The target was a DUF4219 domain-containing protein from Puccinia striiformis.

Target sequence: MADYEAQTGKTNIPLLMETNFLQWSLRMLAYLRHLALSKYVLEPPLLGLAGAAAAAVATKHAEVVHILMNHIHETVFKTVVTPDIAEDPHAIWESIQSRFASASVNNKGRVWLRFM

Starting nanobody, numbered sequentially along the chain: QVQLQESGGGLVQAGGSLRLSCAASGSISSINSMGWYRQAPGKQRELVAAISSSGITIYANSVKGRFTISRDNAANTVYLQMNSLKPEDTAVYYCNVNIYGPGDTVEYYWGQGTQVTVSS

Computed backbone of the complex, before any changes:
């Protein structure tokens, strides 16, 4: 990851479109795991933090939201992110899952992935 | 090829203001998000603010209420208005621009950085 912080490049994560949710989800999670950021989308925000600890977590939340923003096509982004959740990467992640898991349920066999 | 032109950095006293600009030019198909990161000496680069093509903004907690990000989509330009500057805001500020690439790829571009120094 350090190789990309100050350099122009590409990621191997496609833009999230209506047709590529599973590929996008797997590659996005792998990317976030590589950065040690996956917990911020997989787990609800910790409550009761104060001071420097709260500020550090807020910084990580903003970073994760920007990574997500960069990999979601505008036409999808408008349907899954609203100003009220724009600072909560877990809420955004759940909104994305809900948006596409409903489509997956309609296409059979995908509901069980939400309970694993 | 995409080129980023940053401007607006400099030295300012605490409590003062600066406005950063970053204009993207070249072979640009469509810009997705634009934003600003900063890196202070001895620290890791961190997000300051970002704005989506539809205008959704995010801010680092440390700059909320003091910094405002905006963009001019027609000019492919992002701005960062920085008010009530503190010595803790001293850093190199980097423009970040994300563009839709061929085949649903994401291409990202970084500026060379502009120094902001806030004296007490």
């Amino acid at each position: 990851m350090a190789d990309y912080e100050a350099q122009t490049g590409k990621t191997n994560i496609p833009l999230l479109m209506e047709t590529n949710f599973l590929q996008w989800s797997l590659r996005m999670l792998a990317y976030l795991r590589h950065l040690a950021l996956s917990k911020y989308v997989l787990e609800p925000p910790l409550l009761g933090l104060a001071g420097a600890a709260a500020a550090a977590v807020a910084t990580k939340h903003a970073e994760v939201v920007h990574i997500l923003m960069n990999h979601i096509h505008e036409t999808v982004f408008k349907t899954v992110v609203t100003p009220d959740i724009a600072e909560d990467p877990h809420a955004i992640w759940e909104s994305i899952q809900s948006r596409f898991a409903s489509a997956s349920v309609n296409n059979k066999g995908r509901v069980w992935l939400r309970f694993m | 090829q995409v080129q980023l032109q940053e401007s607006g950095g400099g030295l300012v006293q605490a409590g003062g203001s600066l406005r950063l600009s970053c204009a993207a030019s070249g072979s640009i198909s469509s810009i997705n998000s634009m934003g600003w990161y900063r890196q202070a000496p001895g620290k890791q680069r961190e997000l300051v603010a970002a704005i989506s093509s539809s205008g959704i903004t995010i801010y680092a907690n440390s700059v909320k209420g003091r910094f405002t990000i905006s963009r001019d989509n027609a000019a492919n330009t992002v701005y960062l208005q920085m008010n009530s500057l503190k010595p803790e805001d001293t850093a190199v500020y980097y423009c970040n621009v994300n563009i839709y690439g061929p085949g649903d790829t994401v291409e990202y571009y970084w500026g060379q950085g502009t120094q902001v120094t806030v004296s007490s």

All structures and binding effects here were computed rather than measured, and they may be mistaken.

The first variant changed binder serine 33 to lysine, in CDR1, and was predicted to bind much worse than the starting design. Ser33 had rested against target Met69 and hydrogen-bonded to Asn70. Lysine reached further, forming a salt bridge with target Glu74, but the Asn70 bond disappeared, as did binder Asn32's bonds to the target backbone. The long side chain probably disturbed a close fit.

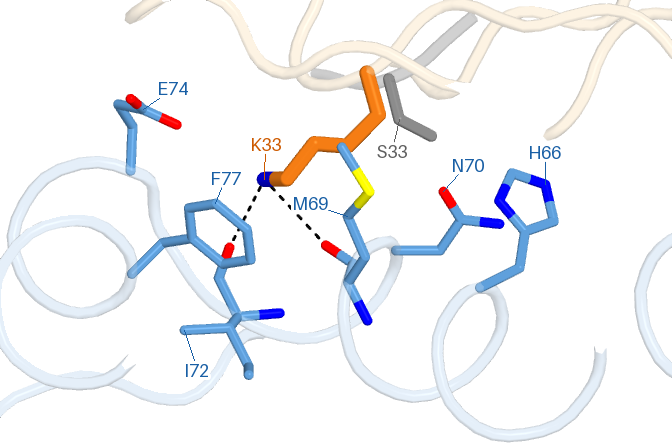
Serine 33 to lysine near target Met69, Asn70 and Glu74, with the old side chain gray, the new one orange and target residues blue. Dashes in these pictures mark polar contacts in a single prediction; the text counts only contacts that most of the models share.

Changing asparagine 96 to aspartate and tyrosine 108 to lysine, both in CDR3, reduced predicted binding. Asp96 gained a hydrogen bond to target His66 while binder Tyr37 lost its own. Tyr108 had lain across target Tyr4 and the stretch from Thr8 to Thr11. Lysine kept the backbone bond to target Gly9 but packed only against Glu5, so the loss of a broad aromatic surface may have contributed.

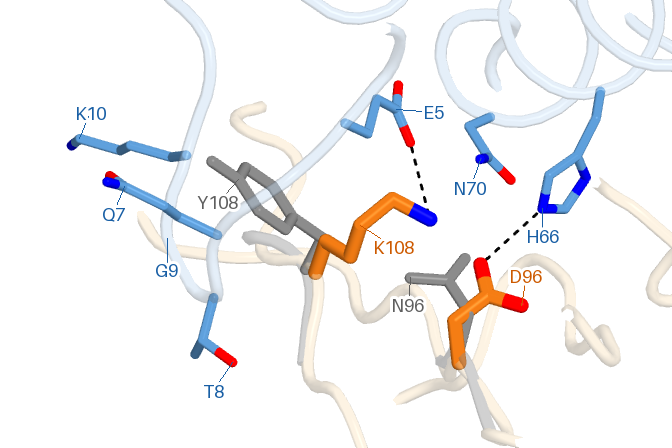
Tyrosine 108 to lysine and asparagine 96 to aspartate, with target Gly9, Lys10 and His66.

With asparagine 32 to tyrosine in CDR1 and tyrosine 59 to leucine in CDR2, the nanobody came out far behind in the prediction. Asn32 had bonded to the backbone of target Met69 and Asn70. Tyrosine bonded to Met69 and Ile72 instead, while binder Ser33 and Ser52 lost their packing on Met69, suggesting that the ring displaced its neighbors. Binder position 59 had little contact before or after.

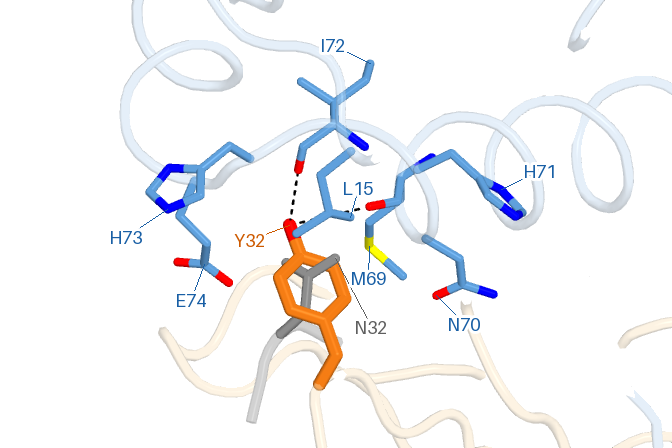
Asparagine 32 to tyrosine, near target Met69, Asn70, Ile72 and Glu74.

Serine 33 to lysine, paired with glutamate 107 to aspartate in CDR3, made binding much less likely, by the model. Glu107 had lain against target Lys10, and aspartate offered the same charge with less reach. No reliable complex emerged to show the new contacts, but the lysine edit had already been costly alone.

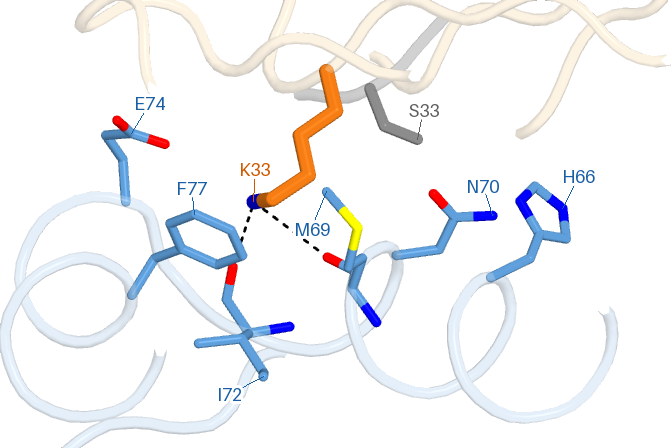
Serine 33 to lysine, with target Met69, Asn70, Glu74 and Phe77.

A variant combining isoleucine 58 to arginine, tyrosine 59 to proline and valine 106 to leucine was predicted to bind far worse. Ile58, in CDR2, had covered target Val65, His66, Met69 and Ala86, while Val106, in CDR3, had packed against Leu15 and His71. The new placement was uncertain. A charge on that largely hydrophobic patch, or a proline that distorted the binder strand, could have been responsible.

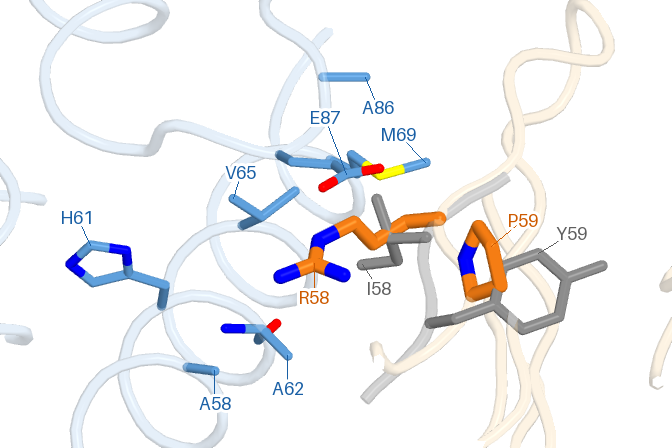
Isoleucine 58 to arginine and tyrosine 59 to proline, near target Ala62, Val65, Met69 and Ala86.

Tyrosine 100 to aspartate together with tyrosine 108 to arginine sharply reduced predicted binding. In the starting design, Tyr100 in CDR3 had touched target Leu15 and His73 and bonded to the Glu74 backbone, and Tyr108 had covered the target's N-terminal strand. With both rings replaced by charged groups, the model found no dependable arrangement, and the two effects could not be separated.

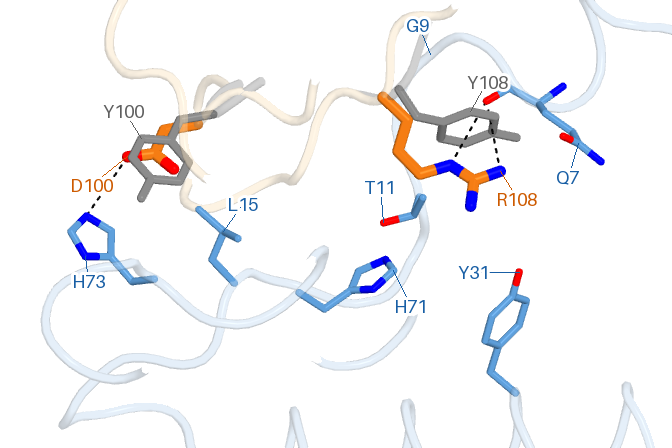
Tyrosine 108 to arginine and tyrosine 100 to aspartate, with target Gly9, Thr11, Leu15 and His73.

At the same positions, tyrosine 100 to glutamate and tyrosine 108 to aspartate were predicted to be very harmful as a pair. Glu100 still lay against target Leu15, but Asp108 only grazed the strand that tyrosine had covered. The nanobody shifted, and its Asn32 and Asn98 lost their bonds to target Asn70. The weakened hold at position 108 seemed the likelier cause.

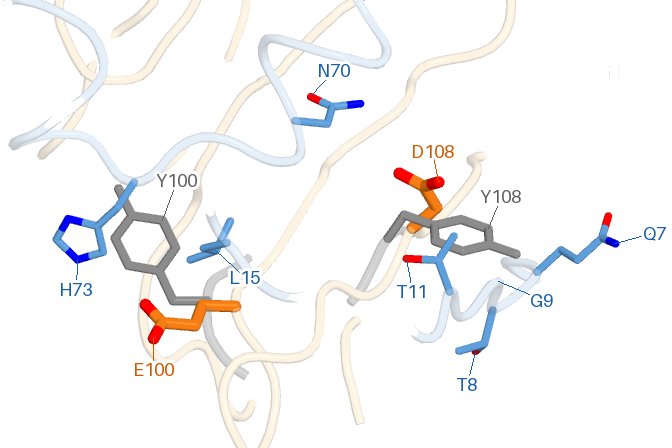
Tyrosine 108 to aspartate and tyrosine 100 to glutamate, with target Thr8, Gly9, Leu15 and Asn70.

Asparagine 32 to aspartate with serine 52 to threonine, in CDR2, also fell far behind in the prediction. Ser52 had sat against target Met69 and Phe77, and no trustworthy structure showed how threonine fitted there. Unlike asparagine, aspartate cannot donate a side-chain hydrogen bond to backbone carbonyls, which may have mattered beside target Met69 and Asn70.

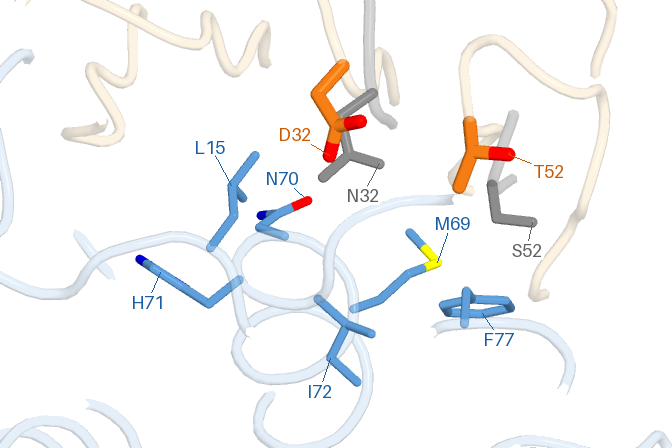
Asparagine 32 to aspartate and serine 52 to threonine, near target Met69, Asn70 and Phe77.

Isoleucine 56 to leucine, aspartate 104 to asparagine and tyrosine 109 to tryptophan left predicted binding essentially unchanged. Leu56, in CDR2, stayed on target Phe77 and traded Pro83 for Ala86. In CDR3, Asn104 kept the backbone bond to target Leu15 and added contacts with Leu15 and Met17, while Trp109 rested on Thr8 as tyrosine had. These conservative edits were not carried forward.

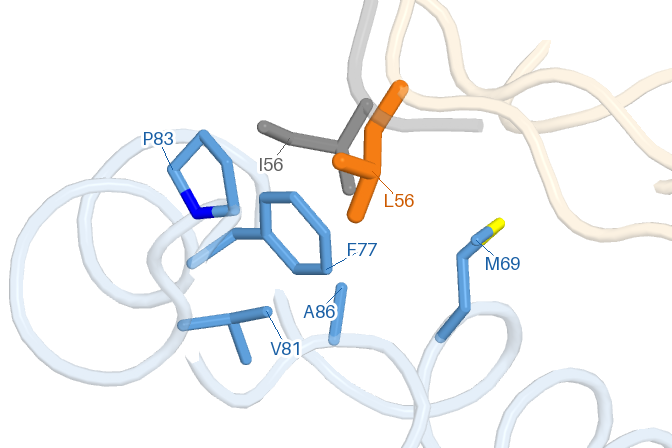
Isoleucine 56 to leucine, with target Phe77, Pro83 and Ala86.

After serine 54 to glutamate, tyrosine 100 to aspartate and tyrosine 109 to phenylalanine, the nanobody was much less likely to bind, by the model. Ser54, in CDR2, had only brushed target Glu74, Phe77 and Lys78. Both new acids occupied positions near target Glu74, so repulsion was plausible, but the complex was too uncertain to confirm it.

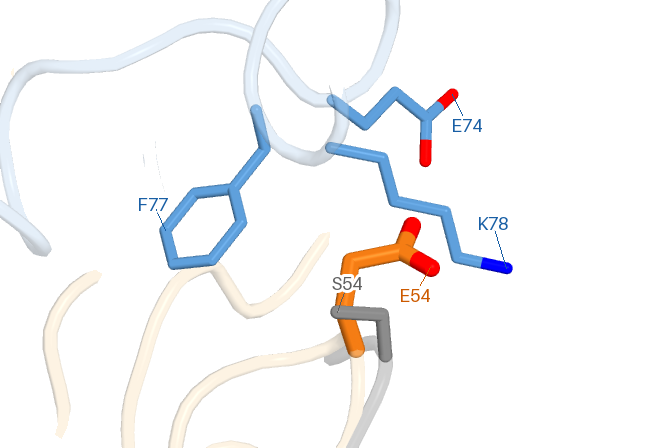
Serine 54 to glutamate, near target Glu74, Phe77 and Lys78.

Serine 52 to phenylalanine with glutamate 107 to arginine improved predicted binding, and this variant became the current lead. Where serine had touched target Met69 and Phe77, the ring spread over His66, Met69 and Asn70 on the helix. The binder's Val2 and Leu4 also gained backbone bonds to the target's N-terminus. Arg107 put a positive charge near target Lys10, normally unfavorable, so the ring offered the easier explanation, though this variant did not isolate it.

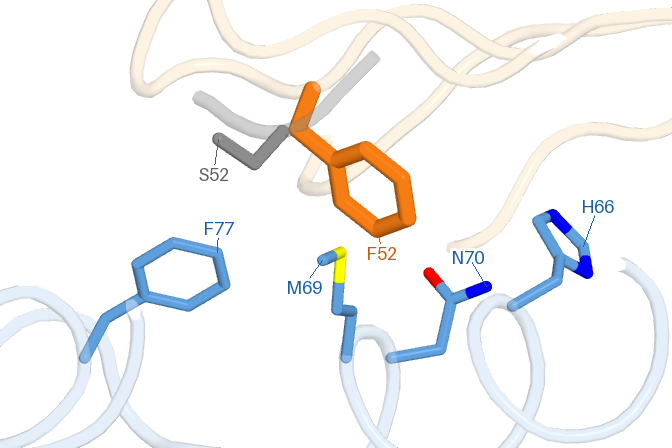
Serine 52 to phenylalanine, with target His66, Met69, Asn70 and Phe77.

Against the current lead, serine 33 to alanine, tyrosine 59 to valine and aspartate 104 to glutamate greatly reduced predicted binding. Alanine had no hydroxyl to keep serine's bond to target Asn70. Glu104 retained the backbone bond to target Leu15 but no longer packed against it, and Val59 made no lasting contact. The missing Asn70 bond was one plausible cause.

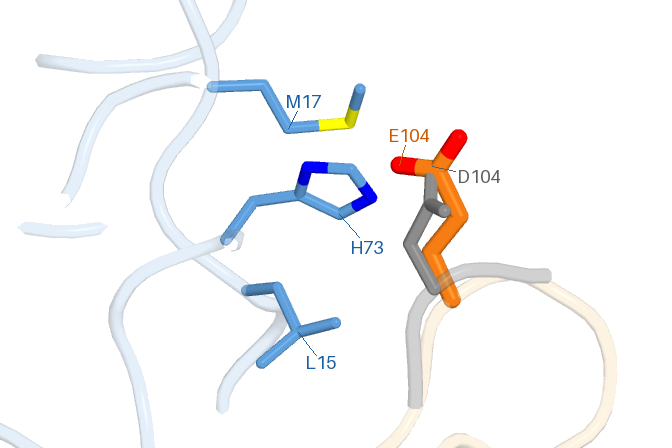
Aspartate 104 to glutamate, with target Leu15, Met17 and His73.

The variant carrying isoleucine 58 to leucine and asparagine 98 to serine was predicted to bind worse. Leucine touched the same target residues, Val65, His66 and Met69, and Ser98 in CDR3 replaced packing against target Asn70 with a hydrogen bond. Binder Val2 and Leu4 lost their hold on the target's N-terminus, but the contacts at the edited sites did not explain the decline.

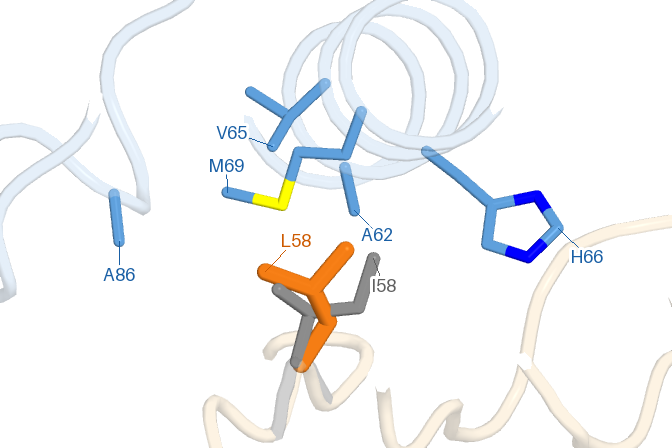
Isoleucine 58 to leucine, with target Val65, His66 and Met69.

Serine 33 to threonine and isoleucine 56 to glutamine came out far behind the current lead in the prediction. Threonine kept a hydroxyl yet failed to bond to target Asn70, perhaps because its extra methyl fitted poorly. Polar Gln56 left isoleucine's hydrophobic partners, target Met69 and Phe77, for Lys78. The whole nanobody moved, and either edit could have caused that.

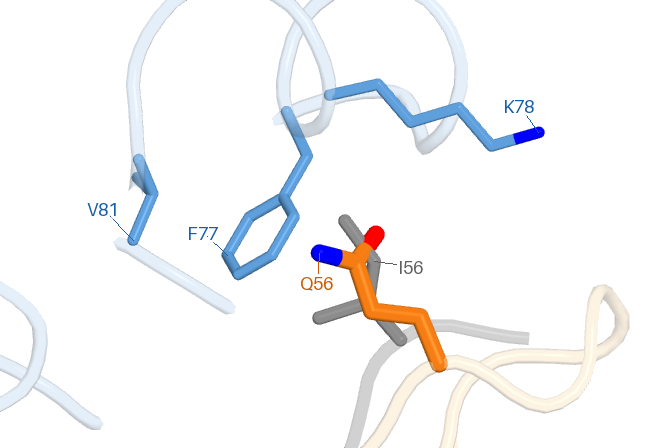
Isoleucine 56 to glutamine near target Phe77, Lys78 and Val81, with the old binder laid onto the new pose.

On its own, tyrosine 108 to tryptophan was predicted to be helpful, and it joined the current lead. Tryptophan kept the backbone bonds to target Thr8 and Gly9 and extended the packing from Gly9 and Lys10 to Thr11. Binder Val106 regained a backbone bond to target Thr11, although the Val2 and Leu4 contacts were lost. The larger ring probably seated CDR3 better along the target strand, consistent with the poor showing of charged residues here.

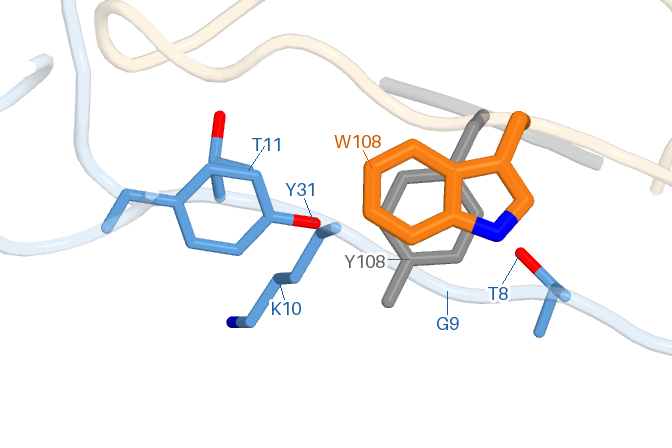
Tyrosine 108 to tryptophan, with target Thr8, Gly9, Lys10 and Thr11.

Asparagine 32 to aspartate combined with arginine 107 to aspartate was predicted to bind much worse. Asn32 had bonded to the backbone of target Asn70, and Arg107 had lain beside Lys10. An acid at 107 might have been expected to suit that lysine, but no credible complex formed. Asp32 had been part of an earlier large drop too, which cast suspicion on it without clearing Asp107.

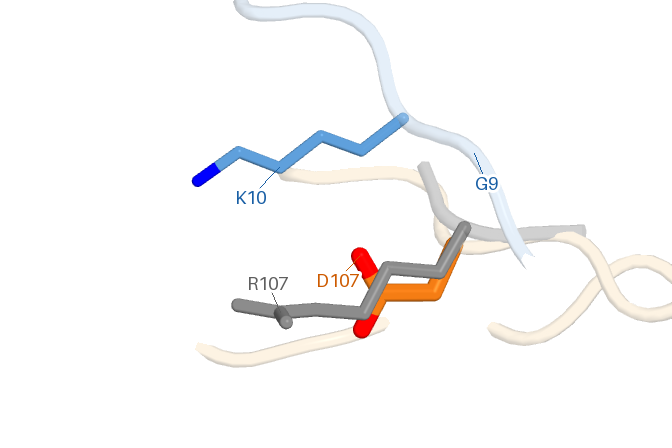
Arginine 107 to aspartate near target Gly9 and Lys10, with the variant laid onto the earlier design's pose.

Asparagine 32 to leucine, tyrosine 100 to glutamate and aspartate 104 to serine made binding more likely, by the model, and all three entered the current lead. Leu32 exchanged the bond to target Asn70 for hydrophobic contact with Leu15. Glu100 packed against that leucine as tyrosine had, and Ser104 formed a backbone bond to it, where aspartate had only skimmed target Ile13 and Pro14. No edit could be credited alone, but neither Asn32 nor Tyr100 had proved indispensable.

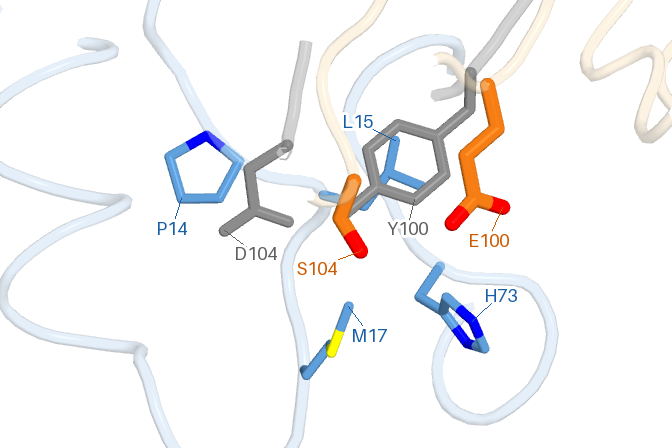
Aspartate 104 to serine and tyrosine 100 to glutamate, with target Pro14, Leu15, Met17 and His73.

Tyrosine 109 to leucine was predicted to be harmless but brought no gain, and it was not kept. Both side chains rested on target Thr8, suggesting that this contact did not need an aromatic ring.

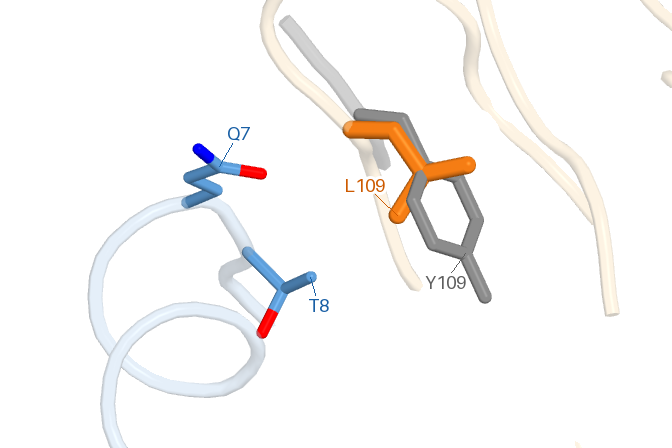
Tyrosine 109 to leucine, with target Gln7 and Thr8.

Reverting phenylalanine 52 to serine reduced predicted binding relative to the current lead. The ring had covered target His66, Met69, Asn70 and Phe77, whereas serine hardly reached Met69. Binder Ser54 and Ile56 also lost contact with target Phe77 and Val81, respectively, and new contacts nearby did not compensate. This single edit showed that Phe52 contributed in its own right, probably by filling space against the helix.

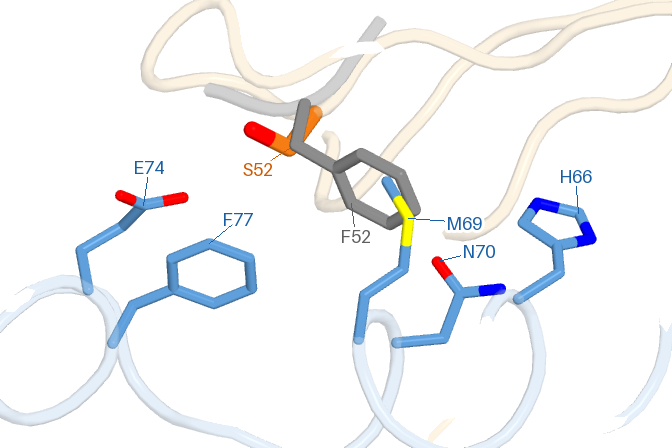
Phenylalanine 52 to serine, with target His66, Met69, Asn70 and Phe77.

The best design overall carried Leu32, Phe52, Glu100, Ser104, Arg107 and Trp108. It was predicted to bind far better than the starting nanobody, with a confidently modelled interface.

Final sequence: QVQLQESGGGLVQAGGSLRLSCAASGSISSILSMGWYRQAPGKQRELVAAIFSSGITIYANSVKGRFTISRDNAANTVYLQMNSLKPEDTAVYYCNVNIEGPGSTVRWYWGQGTQVTVSS

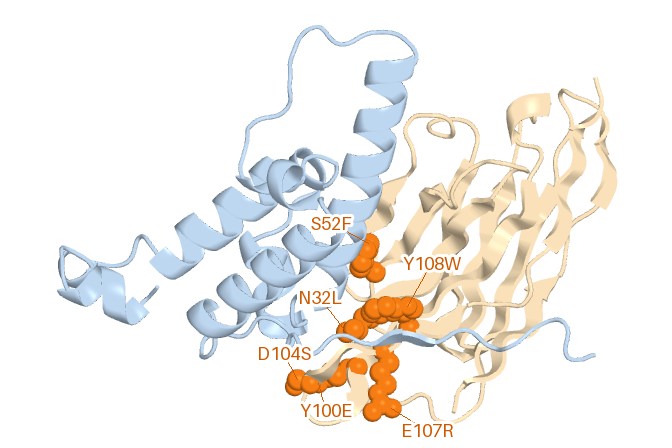
The whole final complex, with the target pale blue, the binder pale orange and side chains that differ from the start as orange spheres.

The predictions favored large aromatic side chains at two binder positions, each tested alone: Phe52 against the target's His66, Met69, Asn70 and Phe77, and Trp108 along its Gly9 to Thr11 stretch. Around these, the best design kept hydrophobic Ile56 and Ile58 on the target's helical face, a small Ser33 bonded to target Asn70, and Tyr37 bonded to target His66. Its CDR3 paired backbone to backbone with the target through positions 104, 106, 108 and the adjoining framework residue 110. Leu32, Glu100 and Ser104 were favored as a set around target Leu15, while position 109 tolerated leucine or tryptophan.

The clearest things to avoid, by the model, were lysine at 33 and shrinking 52 back to serine. Other replacements of Ser33, aspartate or tyrosine at 32, aspartate at 100 or 107, glutamine at 56, arginine at 58 and any charge at 108 appeared only in losing combinations, so their individual costs remained uncertain. Charge matching was a poor guide, since a new salt bridge did not rescue Lys33 and Arg107 was tolerated beside target Lys10. Close packing and backbone pairing tracked predicted binding better.